Biochemist: Which surface of the target does this binder cover?

Structural biologist: The target is the bacterial chemotaxis protein CheW. Two helices of a 67-residue minibinder lie across several of its strands, a short helix and nearby loops. The structures and outcomes I describe are all computed predictions about that interface, not measurements.

Biochemist: Here is CheW: MTNEKQFVVFQLGKETYGIDIAKVWEIITMQPITKVPHTASFIEGIINLRGRVIPVLDLRKRFDLPATEYTRSTRIVVVEIEGNTLGMIVDGVSEVLRISSDIVEAPPPAITDVDSEYLEGVAKLEDRLIILLNLDKVLNKQEKQALEQMQ

And the starting binder: DNPEIKIRLQILIIKLEENEEESDYFYDMYQDIKDEYEEEDPEVDRLMDEFEDLYDEYMAEKEKENQ

A model of the two together, with the target as the first chain:
């Protein structure tokens, strides 16, 4: 029996984050995003992915991180949260890592600017710190309902 | 440079294994990766072979069930 899970590791601002690979469907390059009026500021709009309409959000805006311009490394990570498909804009994707639950610790406030309620924990691998997001907690119920209506 | 292609293939293999009923969706994603793959990389070739083997196994089982 193993206590390992696989995480897609990505950059967001100055920090390294991971999300459970089971939530990830694909990684795509930036595409034109169609704005949708009357949505939260972190909702960038929608894209058409092979005939599917998918809402796209900006995690930097969701977490109140400093805004930066998109680069050639910017990606949309397509994920599924409680049956809803959505895209997340991240600054770059670097790897897939196997992370043992034994090395996941509770997030101390000094390590991240992100509210601890959004996190599974923090993993320390050698000299690397990886902030593990709990995608089920990143959006509240009202926000999830709003994204459902955009599909 | 193929680190992103490796990641996308790793995800795709996992998703195919978990969601066999959506195999056409994953095959389309695989074709996109194949069209983007330009430089030879033995690990990418291995992952592509792994996906193709899994997909062929699924299609063979599906064909057998329909007969």
């Amino acid at each position: 029996m193993t206590n390992e899970k696989q995480f897609v590791v990505f950059q967001l601002g100055k920090e390294t984050y991971g999300i459970d690979i089971a939530k990830v469907w694909e990684i795509i390059t930036m595409q034109p995003i169609t704005k949708v009026p009357h949505t939260a500021s972190f909702i960038e709009g929608i894209i058409n992915l092979r005939g599917r309409v998918i809402p796209v959000l900006d995690l930097r805006k969701r977490f109140d991180l400093p805004a930066t311009e998109y680069t050639r490394s910017t990606r949309i990570v397509v994920v599924e949260i409680e049956g809803n498909t959505l895209g997340m804009i991240v600054d770059g994707v670097s790897e897939v890592l196997r992370i043992s639950s034994d090395i996941v610790e509770a997030p101390p406030p000094a390590i991240t600017d992100v509210d601890s309620e959004y996190l599974e924990g923090v993993a320390k691998l050698e000299d690397r710190l990886i902030i593990l997001l709990n995608l089920d907690k990143v959006l509240n119920k009202q926000e999830k309902q709003a994204l459902e209506q955009m599909q | 440079d193929n680190p992103e292609i490796k990641i996308r293939l790793q995800i795709l293999i996992i998703k195919l294994e978990e969601n066999e009923e959506e195999s056409d969706y994953f095959y389309d994603m695989y074709q996109d990766i194949k069209d983007e793959y330009e430089e030879e990389d033995p690990e990418v070739d291995r992952l592509m072979d792994e996906f193709e083997d899994l997909y062929d196994e699924y299609m063979a089982e599906k064909e057998k069930e329909n007969q």

Each step alters the template, meaning the best binder so far. What does Ile14→Tyr do?

Structural biologist: Ile14, in the binder's first helix, rests against CheW's Ile21. With tyrosine, the model finds binding more likely, and this becomes the template. The ring keeps that contact and adds CheW's Ala22, so it probably helps by covering more of the short helix.

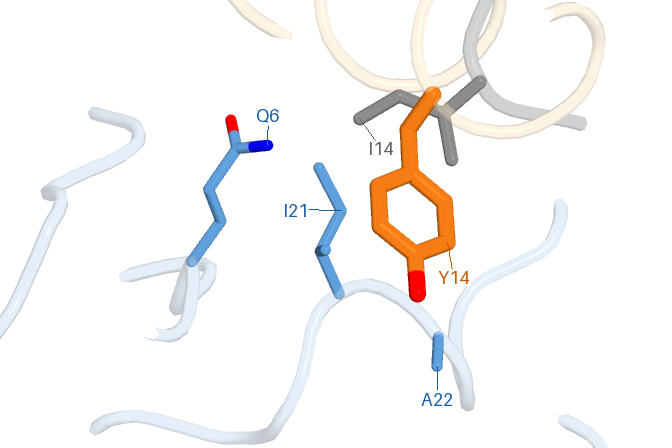
Ile14→Tyr beside CheW's Gln6, Ile21 and Ala22, with the old side chain gray, the new one orange and target residues blue. Each close-up shows one of several predicted models, with close polar atoms joined by dashes; the discussion ignores those that don't recur across predictions.

Biochemist: What about Ile7→His with Gln10→Arg?

Structural biologist: Both are in the first helix, where Ile7 lies against CheW's Ile27 and Val93 to Glu95, and Gln10 against its Val96. Predicted binding becomes far less likely, so the template stays. His7 and the binder's Arg8 gain hydrogen bonds to the target backbone, but Arg10 leaves Val96 and only grazes CheW's Ile21. A polar ring or a charge may suit this partly hydrophobic patch poorly.

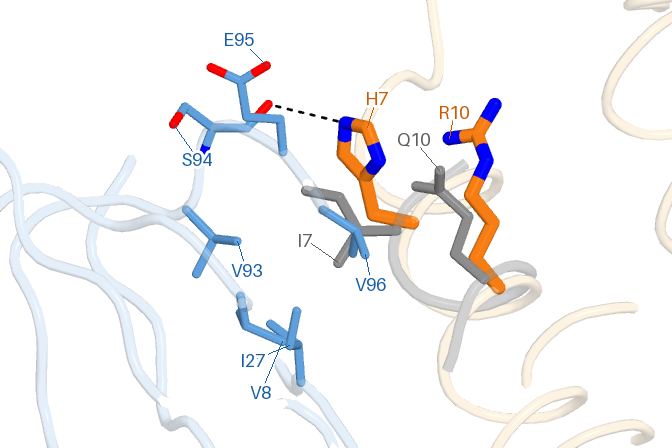
Ile7→His and Gln10→Arg near CheW's Ile27 and Val93 to Val96.

Biochemist: And Glu4→Trp with Glu20→Pro?

Structural biologist: Glu4, early in the first helix, forms a salt bridge with CheW's Arg75; Glu20, in a loop, has no lasting contact. The model sees about the same chance of binding, and neither is kept. Trp4 lies against the target's Ile27, Ile28 and Arg75, perhaps repaying the lost charge pair, while Pro20 stays out of contact.

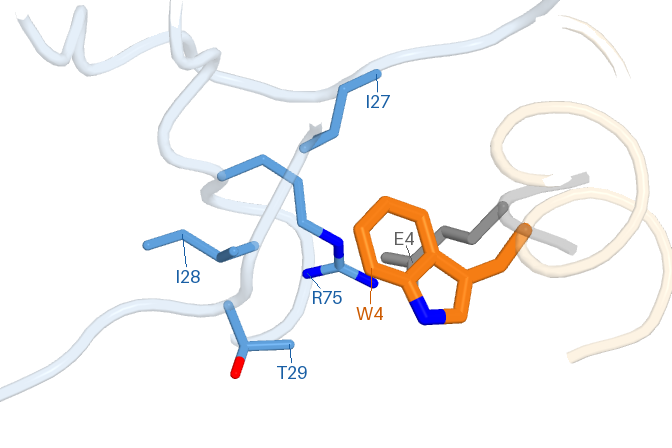
Glu4→Trp with CheW's Ile27, Ile28, Thr29 and Arg75.

Biochemist: How do Gln10→Phe and Tyr14→Phe fare?

Structural biologist: Gln10 touches CheW's Val96, and Tyr14 its Ile21 and Ala22. This variant is far less likely to bind, by the model, and is dropped. It cannot be placed reliably, so contacts offer no explanation. Either the bulk at 10 or the missing hydroxyl at 14 could matter.

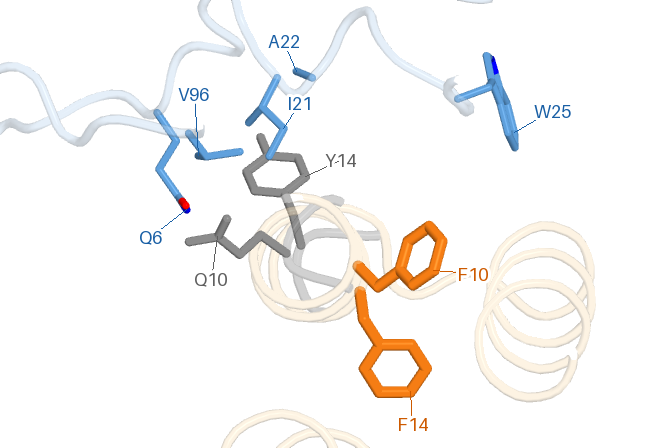
Gln10→Phe and Tyr14→Phe laid onto the template's pose, near CheW's Ile21, Ala22 and Val96.

Biochemist: What happens with Lys15→Arg and Phe26→Tyr?

Structural biologist: Lys15, in the first helix, hydrogen-bonds to the backbone of CheW's Ala22 and Val24. Both it and Phe26, in the second helix, touch CheW's Trp25. The predicted likelihood of binding hardly moves, so the template stands. Arg15 keeps the bonds but loses the Trp25 contact, which Tyr26 retains. Similar side chains seem to do similar jobs.

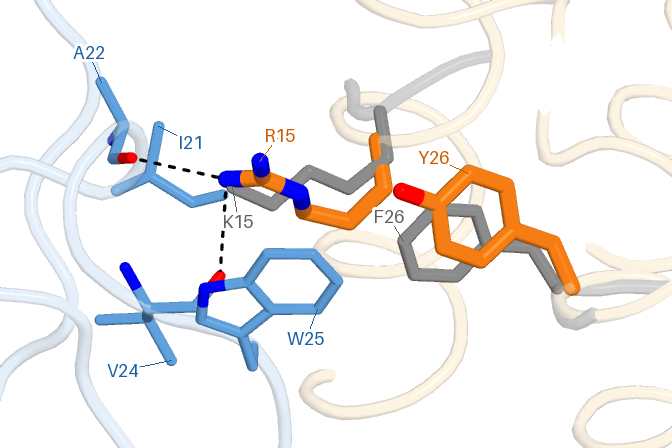
Lys15→Arg and Phe26→Tyr beside CheW's Ala22, Val24 and Trp25.

Biochemist: And Lys15→Gln with Lys34→Arg?

Structural biologist: Lys15 has the contacts just described, while Lys34, in the second helix, has no stable partner on CheW. The model rates this pair more likely to bind, and both are carried forward. Gln15 gives up the Trp25 contact but bonds to the target backbone at Ile21 as well as Ala22 and Val24. Arg34 remains uninvolved, so the amide is the likelier cause, though it isn't tested alone.

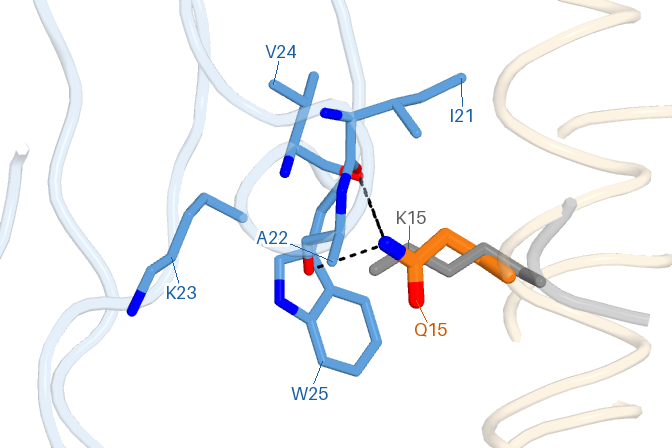
Lys15→Gln alongside CheW's Ile21 to Trp25.

Biochemist: What comes of Tyr14→Phe with Met29→Ile?

Structural biologist: Tyr14 covers CheW's Ile21 and Ala22, and Met29, in the second helix, meets its Glu26. Binding is far less likely in the prediction, and neither is kept. The binder sits differently, with Phe14 against the target's Ile27, Thr29 and Arg75, and Ile29 out of contact. Both Phe14 variants fare badly, hinting that the hydroxyl matters, but each carries another substitution.

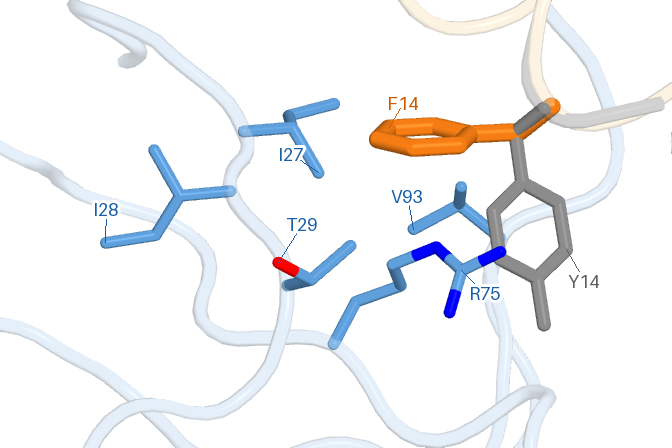
Tyr14→Phe, with the template laid onto the variant's pose, near CheW's Ile27, Thr29 and Arg75.

Biochemist: Take Ile11→Tyr, Gln15→Met and Met29→Asp together.

Structural biologist: Ile11, midway along the first helix, nestles among CheW's Val8, Ile21, Val24, Trp25 and Ile27. Gln15 holds the target backbone, and Met29 touches its Glu26. The modelled chance of binding falls steeply, so the template stays. No dependable pose emerges, and each change is suspect: tyrosine may crowd the pocket, methionine's side chain cannot donate hydrogen bonds, and aspartate may repel Glu26.

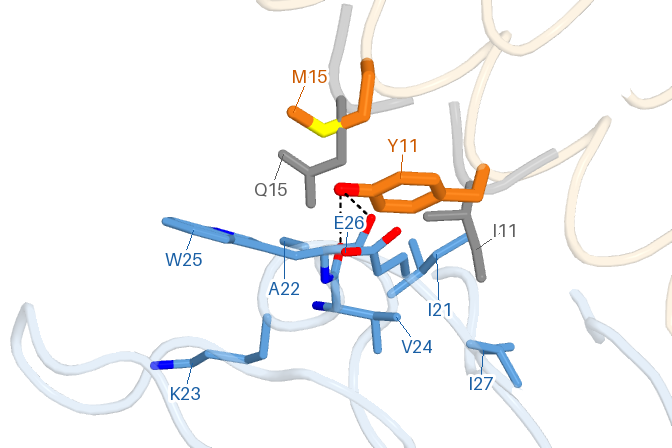
Ile11→Tyr and Gln15→Met with CheW's Ile21 to Ile27.

Biochemist: What about Ile7→Ala, Gln10→Leu and Met29→Tyr?

Structural biologist: On CheW, Ile7 contacts Val93 to Glu95, Gln10 contacts Val96, and Met29 contacts Glu26. By the model, binding is about as likely as before, and the template is unchanged. Ala7 reaches only Glu95, Leu10 keeps Val96, and Tyr29 keeps Glu26 while hydrogen-bonding to the backbone of CheW's Ile27. Gains and losses may cancel.

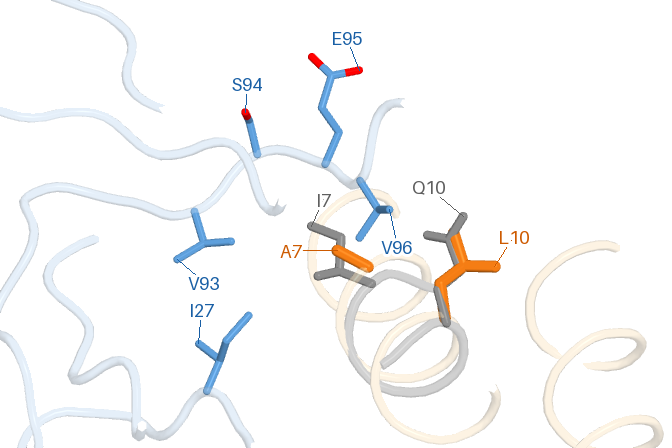
Ile7→Ala and Gln10→Leu beside CheW's Ile27 and Val93 to Val96.

Biochemist: And Glu4→Trp, Ile11→Tyr and Asp32→Trp?

Structural biologist: Glu4 pairs with CheW's Arg75, Ile11 fills the hydrophobic pocket, and Asp32, in the second helix, forms a salt bridge with CheW's Arg50. The model judges this variant much less likely to bind, and it is set aside. Its placement is uncertain. Trp4 is tolerated in an earlier step, so I suspect the ring at 11 or the lost charge at 32.

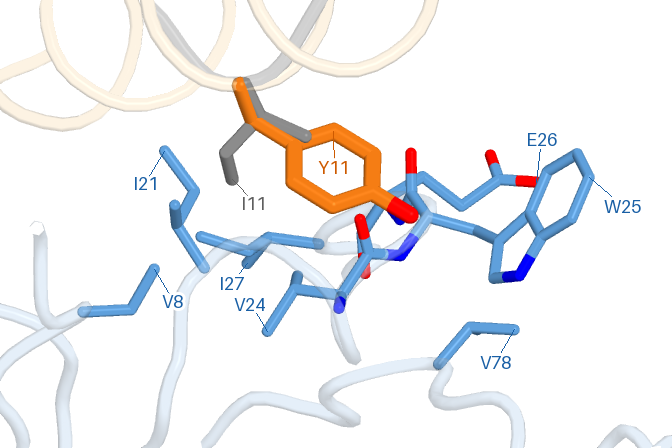
Ile11→Tyr laid onto the template's pose, among CheW's Val8, Ile21, Val24, Trp25 and Ile27.

Biochemist: How about Arg8→Gln, Gln10→Leu and Met29→Tyr?

Structural biologist: Arg8, in the first helix, just brushes CheW's Ile27; Gln10 and Met29 touch its Val96 and Glu26, respectively. The predicted chance of binding rises, and all three enter the template. Leu10 and Tyr29 preserve those contacts, and both Gln8 and Tyr29 hydrogen-bond to Ile27's backbone. The binder's Ile7 also reaches Ile27, and its Tyr25 reaches CheW's Arg52. Holding one strand from both helices plausibly helps, though no single substitution can claim the gain.

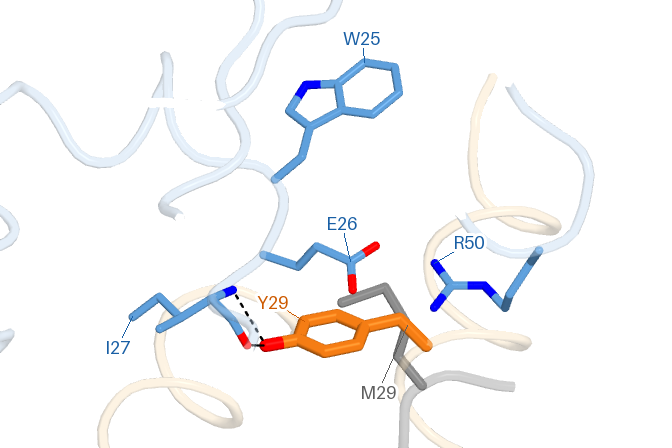
Met29→Tyr with CheW's Trp25, Glu26, Ile27 and Arg50.

Biochemist: What do Asp1→Asn, Pro3→Ala and Ile7→Ala do?

Structural biologist: Asp1, at the binder's tip, has no persistent contact. Pro3 grazes CheW's Arg75, and Ile7 spans its Ile27 and Val93 to Val96. The model finds binding about equally likely, so none is adopted. Asn1 stays free, Ala3 skims the target's Ser94, and Ala7 retains only Glu95. The binder's Gln8 now rests on Ile27, possibly compensating.

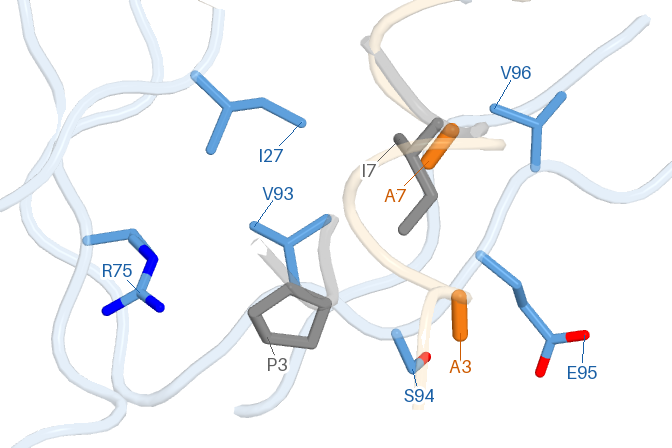
Pro3→Ala and Ile7→Ala near CheW's Ile27, Arg75 and Val93 to Val96.

Biochemist: And Tyr25→Asn with Asp32→Ala?

Structural biologist: Tyr25, in the second helix, lies against CheW's Trp25, Glu26 and Arg52 and hydrogen-bonds to Glu26; Asp32 pairs with its Arg50. Binding becomes far less likely, by the model, and the template stays. Neither replacement keeps a stable contact, and the binder's Gln15 loses its bond to CheW's Ala22. One or both original residues probably anchor this helix.

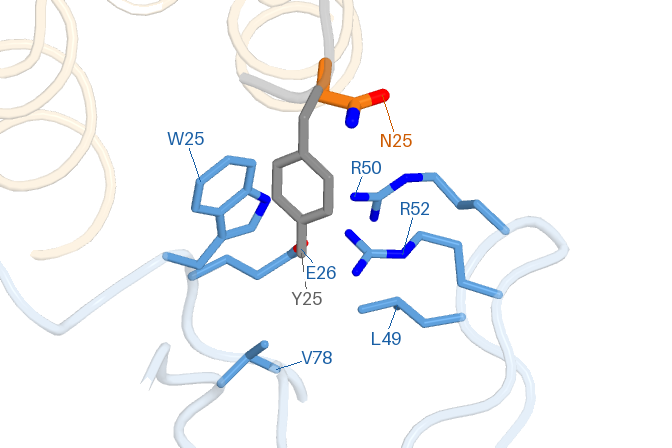
Tyr25→Asn beside CheW's Trp25, Glu26, Arg50 and Arg52.

Biochemist: What of Pro3→Ala and Ile7→Ala by themselves?

Structural biologist: Again, Pro3 grazes CheW's Arg75 and Ile7 covers its Ile27 and Val93 to Val96. The predicted likelihood of binding is essentially level, so the template stands. Contacts shift just as they do with Asn1 present, suggesting that Ile7's broad contact is dispensable here.

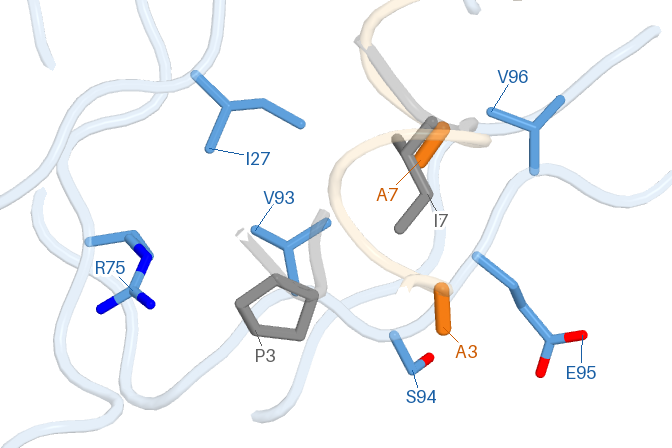
Pro3→Ala and Ile7→Ala with CheW's Ile27, Arg75, Ser94 and Glu95.

Biochemist: And Gln15→Asp?

Structural biologist: Gln15 bonds to the backbone of CheW's Ile21, Ala22 and Val24. This substitution alone makes modelled binding far less likely, so glutamine stays. There is no trustworthy pose to inspect, but the site probably presents carbonyl oxygens. Lysine, arginine and glutamine can donate hydrogen bonds to them, whereas negatively charged aspartate cannot.

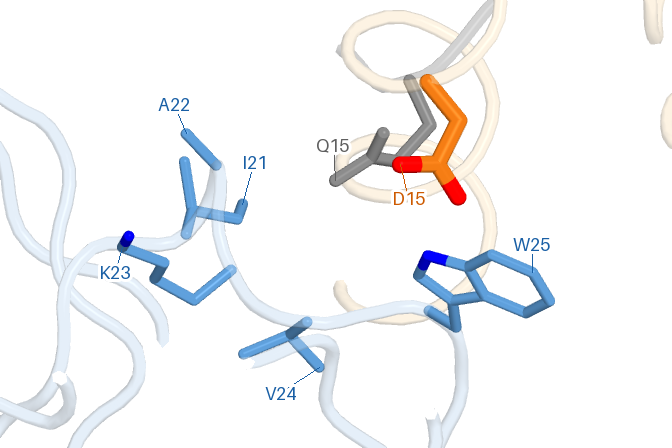
Gln15→Asp alongside CheW's Ile21 to Trp25.

Biochemist: What about Pro3→Ala, Ile11→Val and Leu16→Phe?

Structural biologist: All are in the first helix. Pro3 brushes CheW's Arg75, Ile11 occupies the pocket, and Leu16 has no regular target contact. The model makes this design more likely to bind, and it becomes the template. Val11 keeps the target's Ile21, Val24 and Trp25 but loses Val8 and Ile27, while Ala3 and Phe16 hold no contacts. The binder's Gln15 now also leans on Val24 and Trp25, and its Asp28 on CheW's Arg50. Valine may let the helix settle closer, but the contacts don't establish which substitution helps.

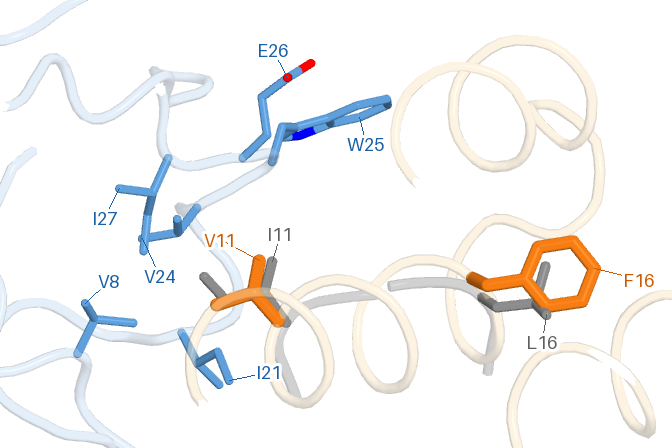
Ile11→Val and Leu16→Phe with CheW's Val8, Ile21, Val24, Trp25 and Ile27.

Biochemist: How do Val11→Trp and Tyr14→Val fare?

Structural biologist: Val11 sits against CheW's Ile21, Val24 and Trp25, and Tyr14 against its Ile21 and Ala22. The computed chance of binding drops sharply, and neither is kept. No convincing pose is found. Tryptophan may overfill the pocket, as tyrosine might, and valine at 14 may be too short.

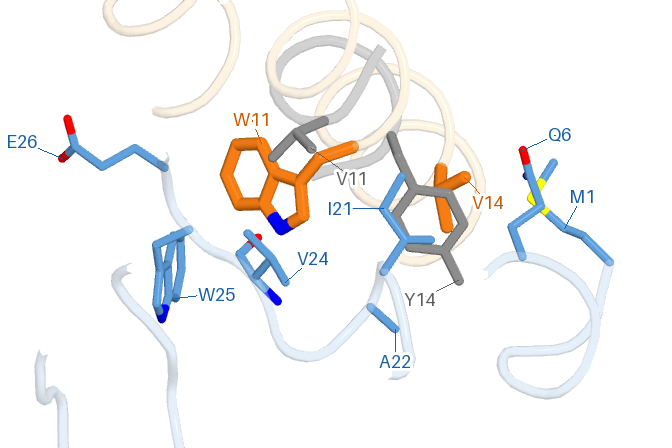
Val11→Trp and Tyr14→Val near CheW's Ile21, Ala22, Val24 and Trp25.

Biochemist: Which design is best overall?

Structural biologist: The one carrying Pro3→Ala, Arg8→Gln, Gln10→Leu, Ile11→Val, Ile14→Tyr, Lys15→Gln, Leu16→Phe, Met29→Tyr and Lys34→Arg. The model is confident of its interface and rates it far more likely to bind than the starting design.

Its sequence is: DNAEIKIQLLVLIYQFEENEEESDYFYDYYQDIRDEYEEEDPEVDRLMDEFEDLYDEYMAEKEKENQ

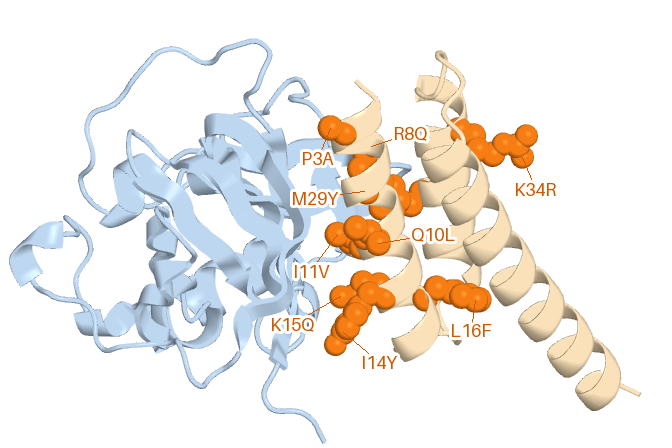
The final complex, with CheW pale blue, the binder pale orange and side chains that differ from the start as orange spheres.

Biochemist: So what does CheW want from a binder?

Structural biologist: The predictions favor a grip on CheW's Ile21 to Ile27, including its backbone. On the binder's first helix, that means compact, hydrophobic valine or isoleucine at 11, tyrosine at 14, and a hydrogen-bond donor, preferably glutamine, at 15. Gln8, Leu10 and Tyr29 are favored as a group, engaging the target's Ile27 backbone and Val96. On the second helix, they favor keeping Tyr25 against CheW's Trp25 and Glu26, and Asp32 opposite its Arg50; either phenylalanine or tyrosine serves at 26. Binder positions 4 and 7 look more forgiving.

The clearest thing to avoid is aspartate at 15. From combined substitutions, and so less certainly, the predictions also disfavor large rings at 11, phenylalanine or valine at 14, His7 together with Arg10, and removing Tyr25 and Asp32 at once.